Engineer: Which surface of the target does this antibody Fv cover?

Analyst: A mostly helical patch near the C-terminal end of this sequence, from a GGDEF domain-containing protein of Oscillospiraceae.

Engineer: The target sequence is: MKSWLHEKAQNAAPDDTAMVLRTDMGGLKAINDTFGHAEGDYGIRTVSNVVQSITSNDEICVRTGGDEFCLIGIGKYADDEPQRRTERFLKTLEAVGRSPDKPYEITASIGWASAPYSENVVSELLKTADERMYENKLMRKKNRI

The starting binder is: VH: QVQLQESGPGLVKPSETLSLTCTVSGFSVSKHMLHWVRQAPGKGLEWLGVINPNRPTDYNTPFTSRLTISVDTSKNQFSLKLSSVTAADTAVYYCARMRGGVFDHWGQGTLVTVSS VL: EIVLTQSPDFQSVTPKEKVTITCRASQSLKNKLHWYQQKPDQSPKLLIKHASTLESGIPSRFSGSGSGTDFTLTINSLEAEDAATYYCQQLSALPATFGQGTKLEIK

In silico complex, binder last:
């Protein structure tokens, strides 16, 4: 991550946009406890593959924790690009995460942030995207105990 | 710079509908989860509900049949309606912004008294 | 719903002394416990987020600690303007819930 950001900072255009998407897998502990760690690892790999599938060659996909991933891009993005990526992520995950061969569904929470590129903006976007991912998680758990 | 301000009638008769508006500045109502919290005189804080424009509202269980929270993005406002009020609904009503699961900014509050 | 129990309900304190307020949760919150200050006739003000992170602009005499079910707010060297009611609040899950409050008065 840091070396990629350093190279991109040296080549960034004045009108570039930074974009960050963050995601975590839902229900990993329950899958591990019920079906074992091999099934939890399969869930993590499934989410990782979906994030990679929406990551372009000029972007980076990073695993930031056990079940957490982020996509970072610096370039020319339309205002709605983060929303389109989010929709593709969720739709792809729904399709691959509901396998008839598995007794569980693979789900995830997601949040995003974007801003004009500047020094240190990616660290602020990572923080904002994380906050929005958590808020998405709260609403997904609707009426939880 | 970030500011929330409640407005509405300070006196409401029993059985009628309490209606409040929160006007915000320094941020867009479409980009944050927005909450209502109340505090009866001399009592603690009670969460009422939340609205997120991207998802349905969620209300605290005691209020699900009486409470409506709505948003008007063109006016940068969100509002509360609480029907069939009683004296137990007398409280200071606060609107609040959520960021990352915390209430980082609150309105100044408005007292609503339910009395004949 | 998650119940938060604060202790003490009330404390009368001398300036410059150390004050400790506790909050106990009915289930694990991990670090999703936050502290607010409310002065008379004012709205609540965020002090500490995520158990221990000081909000920007809050004096360093305030600190928070704990995780899971047991949390502590500490005021080192109390100032007169710290007379207020303090609330813990959780958002590990909706509905958001608050402790009953701890009122601090200056002797």
């Amino acid at each position: 991550m840091k070396s990629w950001l350093h190279e991109k900072a040296q080549n960034a255009a004045p009108d570039d946009t930074a974009m960050v998407l963050r995601t975590d897998m839902g229900g990993l502990k329950a899958i591990n406890d019920t079906f074992g760690h091999a099934e939890g690892d399969y869930g993590i790999r499934t989410v990782s593959n979906v994030v990679q599938s929406i990551t372009s060659n000029d972007e980076i996909c990073v695993r930031t924790g056990g079940d957490e991933f982020c996509l970072i891009g610096i370039g020319k993005y339309a205002d709605d690009e983060p929303q389109r990526r989010t929709e593709r992520f969720l739709k792809t995950l729904e399709a691959v995460g509901r396998s008839p061969d598995k007794p569980y569904e693979i789900t995830a929470s997601i949040g995003w942030a974007s801003a004009p590129y500047s020094e240190n903006v990616v660290s602020e976007l990572l923080k904002t995207a994380d906050e929005r991912m958590y808020e998405n998680k709260l609403m997904r758990k609707k009426n939880r105990i | 710079q970030v500011q929330l301000q409640e407005s509405g009638p300070g006196l409401v008769k029993p059985s009628e509908t309490l209606s409040l508006t929160c006007t915000v500045s320094g941020f867009s109502v479409s980009k944050h989860m927005l909450h209502w919290v109340r505090q009866a005189p001399g009592k603690g804080l009670e969460w009422l509900g939340v609205i997120n424009p991207n998802r349905p509202t969620d209300y605290n269980t005691p209020f699900t049949s009486r409470l409506t929270i709505s948003v008007d993005t063109s006016k940068n406002q969100f509002s509360l309606k609480l029907s069939s009020v009683t004296a137990a609904d007398t409280a200071v009503y606060y609107c609040a912004r959520m960021r990352g699961g915390v209430f980082d900014h609150w309105g100044q509050g408005t007292l609503v008294t339910v009395s004949s | 719903e998650i119940v938060l129990t604060q202790s003490p309900d009330f404390q009368s304190v001398t300036p410059k002394e150390k004050v400790t307020i506790t909050c106990r949760a009915s289930q694990s919150l991990k670090n999703k416990l936050h502290w607010y200050q409310q002065k008379p006739d004012q709205s609540p003000k965020l002090l500490i987020k995520h158990a221990s992170t000081l909000e920007s602009g809050i004096p360093s005499r305030f600190s928070g600690s704990g995780s899971g079910t047991d949390f502590t707010l500490t005021i080192n060297s109390l100032e007169a303007e710290d007379a207020a009611t303090y609330y813990c609040q959780q958002l590990s899950a909706l509905p958001a819930t608050f402790g009953q409050g701890t009122k601090l008065e200056i002797k």

Analyst: Numbering is sequential along each chain. All structures and effects on binding here are computed estimates, plausible but not measured.

Engineer: The first trial is VH G100N, where the glycine backbone hydrogen-bonds to target Glu135. Does the variant gain or lose affinity?

Analyst: It is predicted to lose a great deal, so the start remains the parent sequence. No reliable pose emerges to explain why, though the loop may need glycine's small size or flexibility.

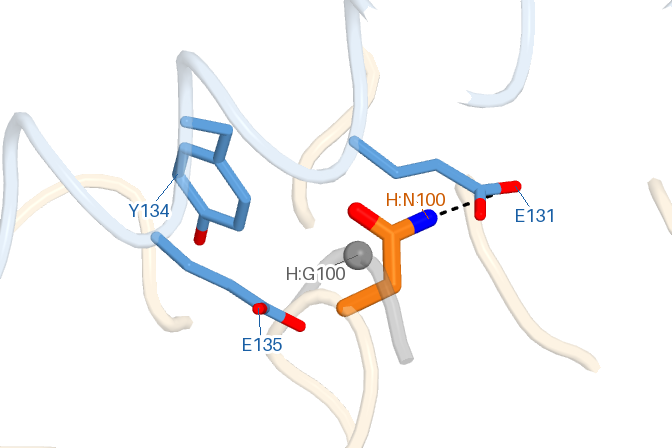
VH G100N near target Glu131, Tyr134 and Glu135, with the old side chain gray, the new one orange and target residues blue. Dashes in these pictures mark polar contacts in a single prediction; the text follows the consensus of the predictions, so the two can differ.

Engineer: VH Arg55 lies against target Met139, near target Arg140. VL Leu91 contacts target Leu138, and its backbone hydrogen-bonds to target Tyr134. Is VH R55Y with VL L91G worth it?

Analyst: Probably, yes. A large gain is predicted, and both substitutions enter the parent sequence. VH Tyr55 rests on target Asn136 and Met139 and hydrogen-bonds to the former, while VL Gly91 keeps only the backbone bond. Trading charge repulsion for a hydrogen bond may help, but this trial cannot divide the credit.

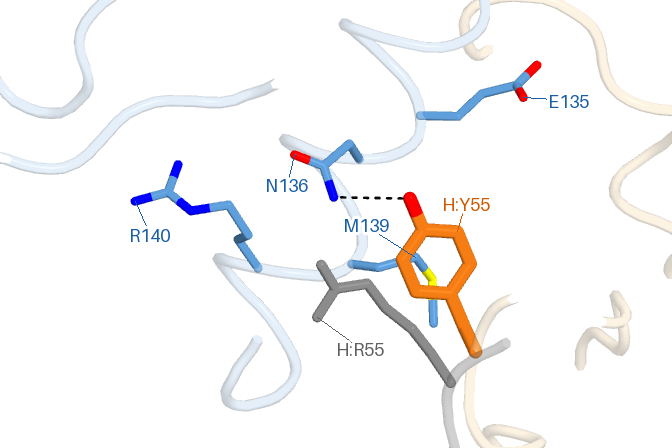
VH R55Y with target Glu135, Asn136, Met139 and Arg140.

Engineer: Does binding survive VH Y55T with VL S92V intact? They replace that tyrosine and a serine whose backbone hydrogen-bonds to target Lys141.

Analyst: No, it is predicted to weaken, so neither stays. VH Thr55 only grazes target Met139, and VL Val92 brushes target Tyr134, Leu138 and Lys141. Both hydrogen bonds disappear, and either loss could matter.

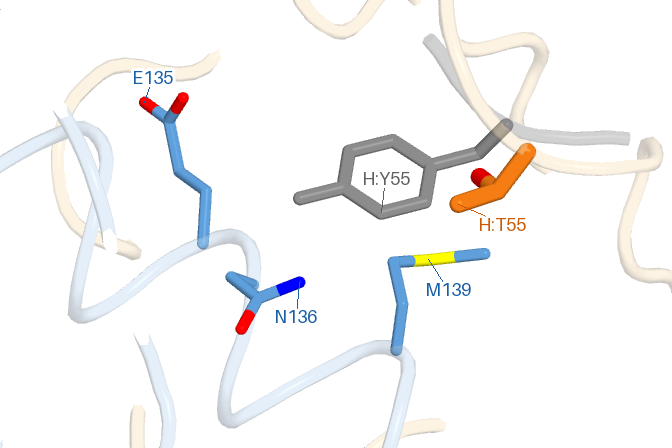
VH Y55T with target Glu135, Asn136 and Met139.

Engineer: Explain what VH M33F with VH Y55G does to binding. Met33 sits against target Glu135 and Met139, and Tyr55 against target Asn136 and Met139.

Analyst: The pair impairs predicted binding and is dropped. VH Phe33 keeps methionine's partners, but VH Gly55 has no lasting contact. New contacts from VH Val50, VH Arg99 and VL Leu94 apparently cannot offset the missing tyrosine, the bulkier phenylalanine, or both.

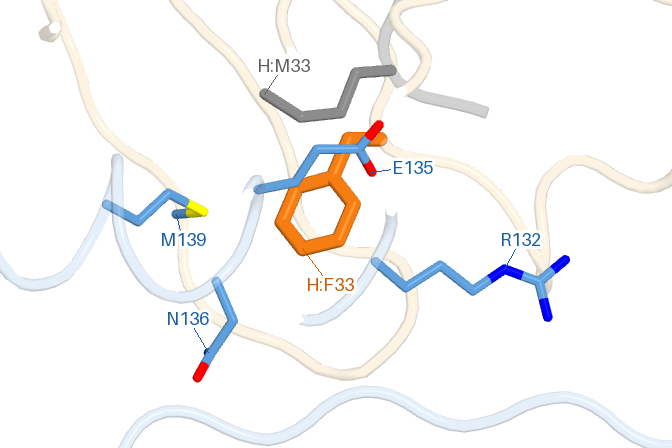
VH M33F with target Arg132, Glu135, Asn136 and Met139.

Engineer: VH Y55H replaces the same tyrosine, alongside VL P95W, where proline skims target Lys142. Is affinity gained or lost?

Analyst: A large loss is predicted, and the parent sequence stands. VH His55 contacts target Met139 without bonding to Asn136, and VL Trp95 finds no stable partner on the target. Histidine may be too short for that bond, and tryptophan may distort its loop.

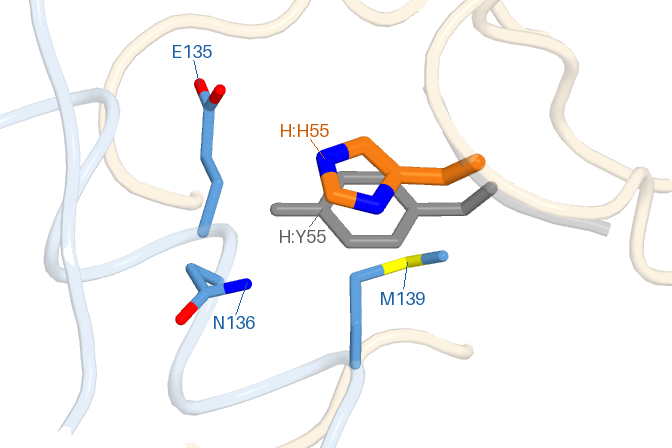
VH Y55H with target Glu135, Asn136 and Met139.

Engineer: VH Gly101 lightly touches target Tyr134 and Leu138. Is G101T worth making?

Analyst: Probably, yes. A gain is predicted, and it is carried forward. Threonine itself only brushes target Tyr134, and VL Gly91 loses its backbone bond. However, VH Val50 now meets target Met139, while VH Met98 and VL Leu94 meet target Leu138. The benefit may be indirect, through better seating of nearby hydrophobic side chains.

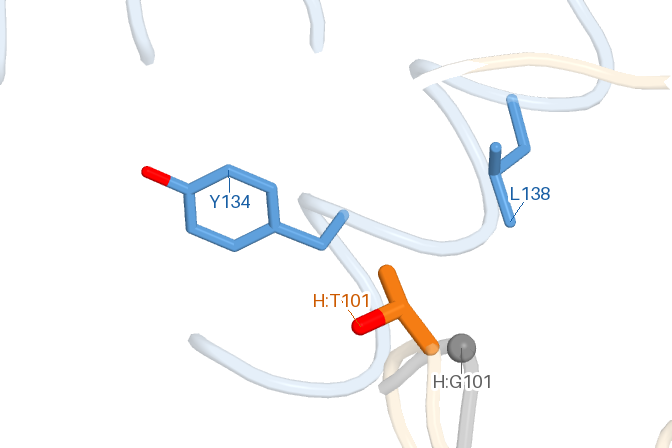
VH G101T with target Tyr134 and Leu138.

Engineer: Does binding survive VH M33F with VL S92Y? The methionine contacts target Glu135 and Met139, and the serine now just grazes target Leu138 and Lys141.

Analyst: No, modelled binding weakens sharply, and neither is kept. VH Phe33 also reaches target Asn136, which loses its hydrogen bond to VH Tyr55. VL Tyr92 merely skims target Leu138. The phenyl ring may disturb Tyr55, at a cost that new contacts from VH Lys31 and Asn54 do not repay.

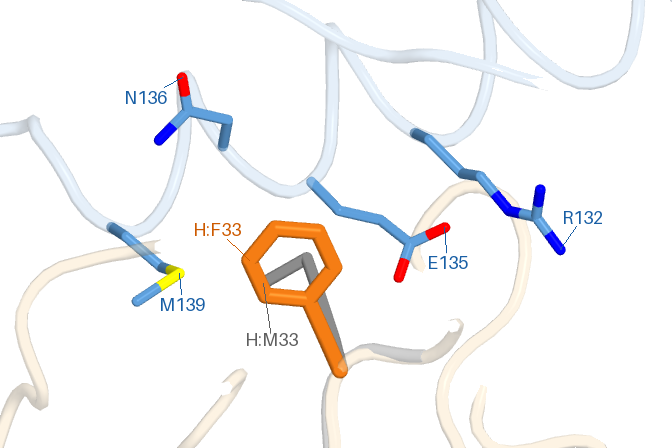
VH M33F with target Arg132, Glu135, Asn136 and Met139, the old binder overlaid on the new pose.

Engineer: What does VH M33F do together with VH N52F? Unlike Met33, Asn52 has no consistent target contact.

Analyst: The combination greatly impairs predicted binding and is set aside. The pose shifts, with both rings reaching target Arg132 and VH Phe52 also meeting target Trp112. VH Tyr55 leaves target Asn136 and Met139 for other partners, and VH Arg99 loses its salt bridge to target Glu131. The new contacts seem poor replacements.

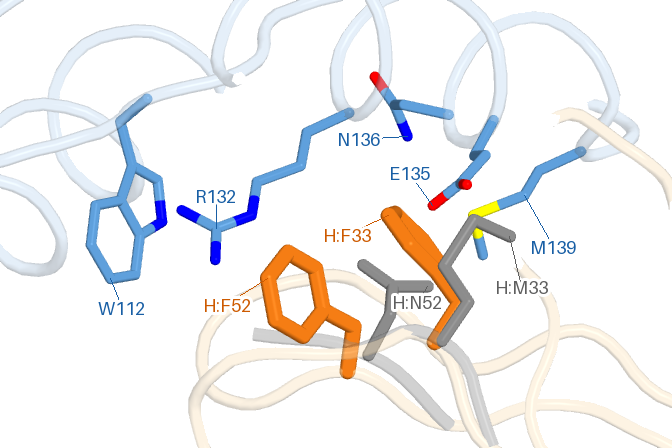
VH M33F and N52F with target Trp112, Arg132, Glu135, Asn136 and Met139, the old binder overlaid on the new pose.

Engineer: Take VH Y55G alone, at the tyrosine that engages target Asn136 and Met139. Does affinity rise or fall?

Analyst: It is expected to fall, so tyrosine stays. Glycine makes no sustained contact, which suggests that the ring's packing, its hydrogen bond, or both support the interface.

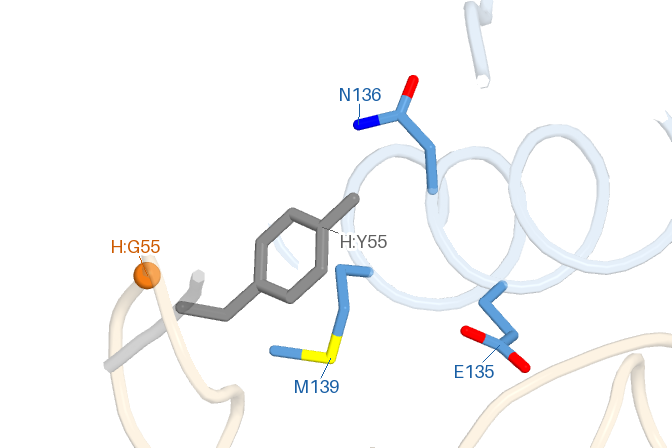
VH Y55G with target Glu135, Asn136 and Met139.

Engineer: VL G91L restores the starting leucine where glycine scarcely reaches target Leu138. Worth it?

Analyst: Probably not; binding is predicted to fall, and glycine remains. Leucine does settle against target Leu138, and VH Met98 against target Glu135, but VH Val50 loses target Met139. Bulk here may prevent a better fit elsewhere.

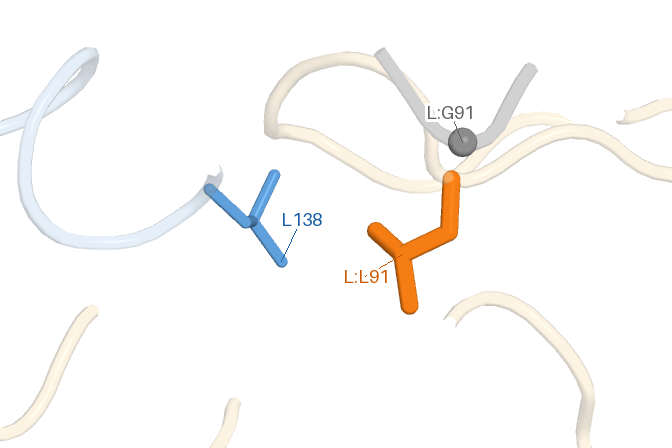
VL G91L with target Leu138.

Engineer: Does binding stay intact with VH M33F alone, replacing the methionine on target Glu135 and Met139?

Analyst: No, computed binding weakens greatly, so methionine is retained. Phenylalanine adds contact with target Asn136, but the pose shifts and VH Tyr55 loses both its hydrogen bond there and its hold on target Met139. A rigid ring probably fits poorly where a flexible chain can adapt.

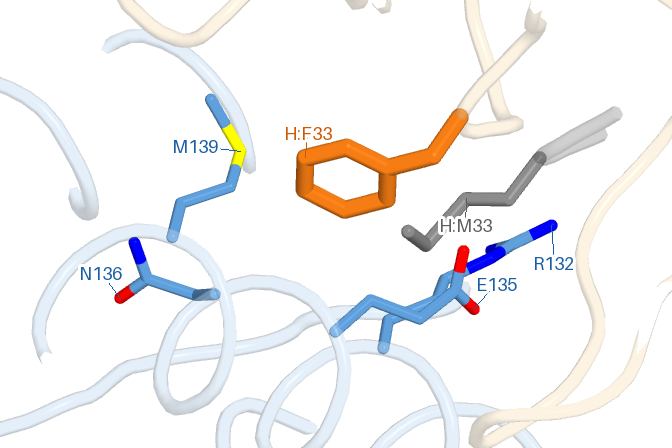
VH M33F with target Arg132, Glu135, Asn136 and Met139.

Engineer: Explain what VH N52F with VL A93D does. The asparagine has no regular target partner, and the alanine just brushes target Leu138.

Analyst: The pair enhances predicted binding, and both join the parent sequence. VH Phe52 lies against target Glu135 and Met139, while VL Asp93 forms a salt bridge with target Lys141. Some packing by VH Tyr55 and Met98 is lost. Burial of the ring, the charge pairing, or both may outweigh that.

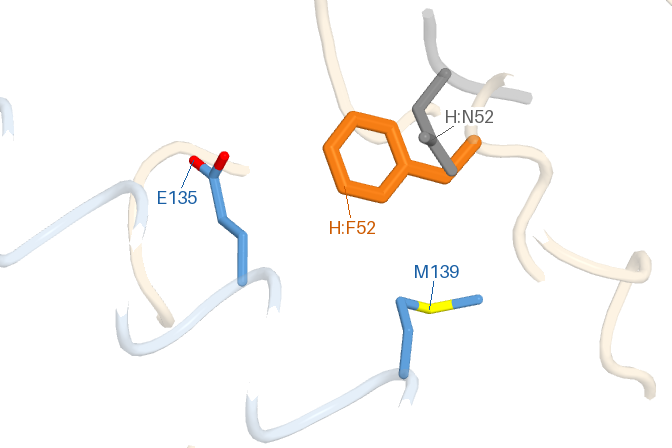
VH N52F with target Glu135 and Met139.

Engineer: Does VH M33F with VH M98T gain or lose affinity? Met33 still rests on target Glu135 and Met139, while Met98 grazes target Glu135 and Leu138.

Analyst: It loses heavily in the prediction, so neither is adopted. VH Thr98 hydrogen-bonds to target Glu135, but VH Phe33 spreads onto target Arg132 and Asn136, and VH Phe52 leaves target Glu135 and Met139 for Trp112. Phe33 again seems to displace its neighbours.

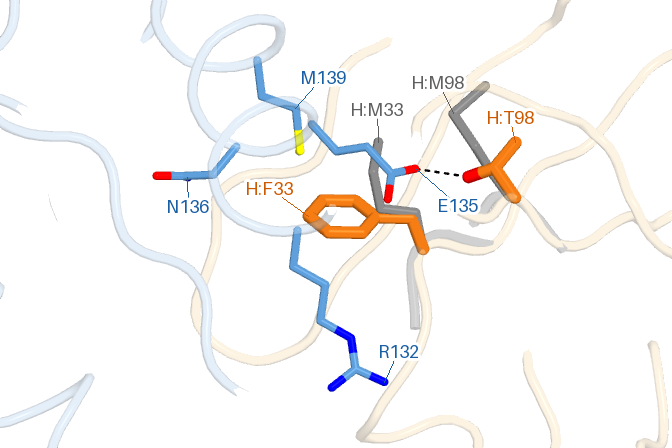
VH M33F and M98T with target Arg132, Glu135, Asn136 and Met139, the old binder overlaid on the new pose.

Engineer: Is VH M98T worthwhile by itself, given methionine's light contact with target Glu135 and Leu138?

Analyst: Probably not; a drop in binding is predicted, and the parent sequence is unchanged. Threonine only skims target Glu135, with no hydrogen bond. Such faint contacts explain little, though methionine may support the loop's shape.

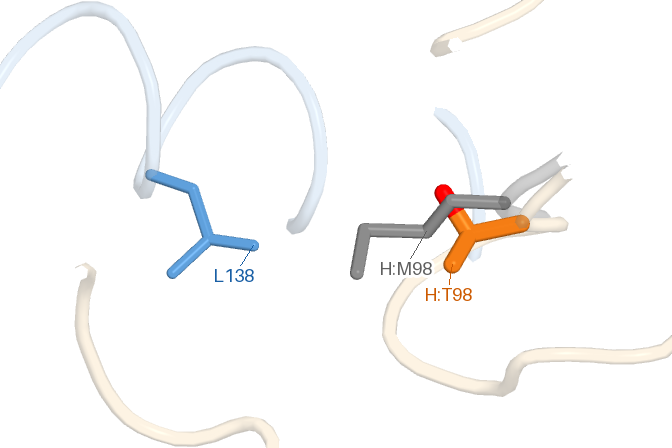
VH M98T with target Leu138.

Engineer: Which design comes out best overall?

Analyst: The one carrying VH N52F, R55Y and G101T with VL L91G and A93D. It is predicted to bind far better than the start, and its interface is modelled with confidence.

Its sequence is: VH: QVQLQESGPGLVKPSETLSLTCTVSGFSVSKHMLHWVRQAPGKGLEWLGVIFPNYPTDYNTPFTSRLTISVDTSKNQFSLKLSSVTAADTAVYYCARMRGTVFDHWGQGTLVTVSS VL: EIVLTQSPDFQSVTPKEKVTITCRASQSLKNKLHWYQQKPDQSPKLLIKHASTLESGIPSRFSGSGSGTDFTLTINSLEAEDAATYYCQQGSDLPATFGQGTKLEIK

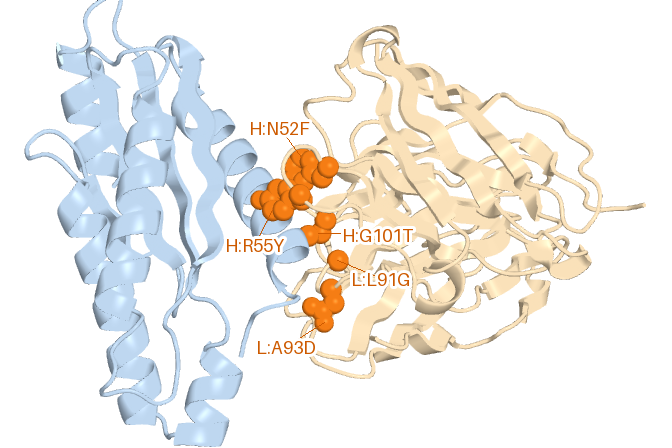
The whole final complex, with the target pale blue, the binder pale orange and side chains that differ from the start as orange spheres.

Engineer: So what does this target want from a binder?

Analyst: The predictions favor hydrophobic cover along its helix. Target Met139 takes a flexible VH Met33, along with VH Val50 and the aromatic VH Phe52 and Tyr55. Target Leu138 takes VL Leu94, and target Tyr134 rests against VH Thr101 and VL Lys32 in the final model.

Around that cover, they favor matched polar partners: VH Tyr55 for target Asn136, positive VH Arg99 for target Glu131, and negative VL Asp93 for target Lys141, although the gain with Asp93 and Phe52 is seen only as a pair. The backbones of VH Gly100 and VL Ser92 bond to target Glu135 and Lys141, respectively.

They also favor keeping glycine at VH 100 and VL 91, and avoiding phenylalanine at VH 33, threonine at VH 98 and smaller replacements for VH Tyr55. An extra contact seems to count for little when it pushes a neighbour off the helix.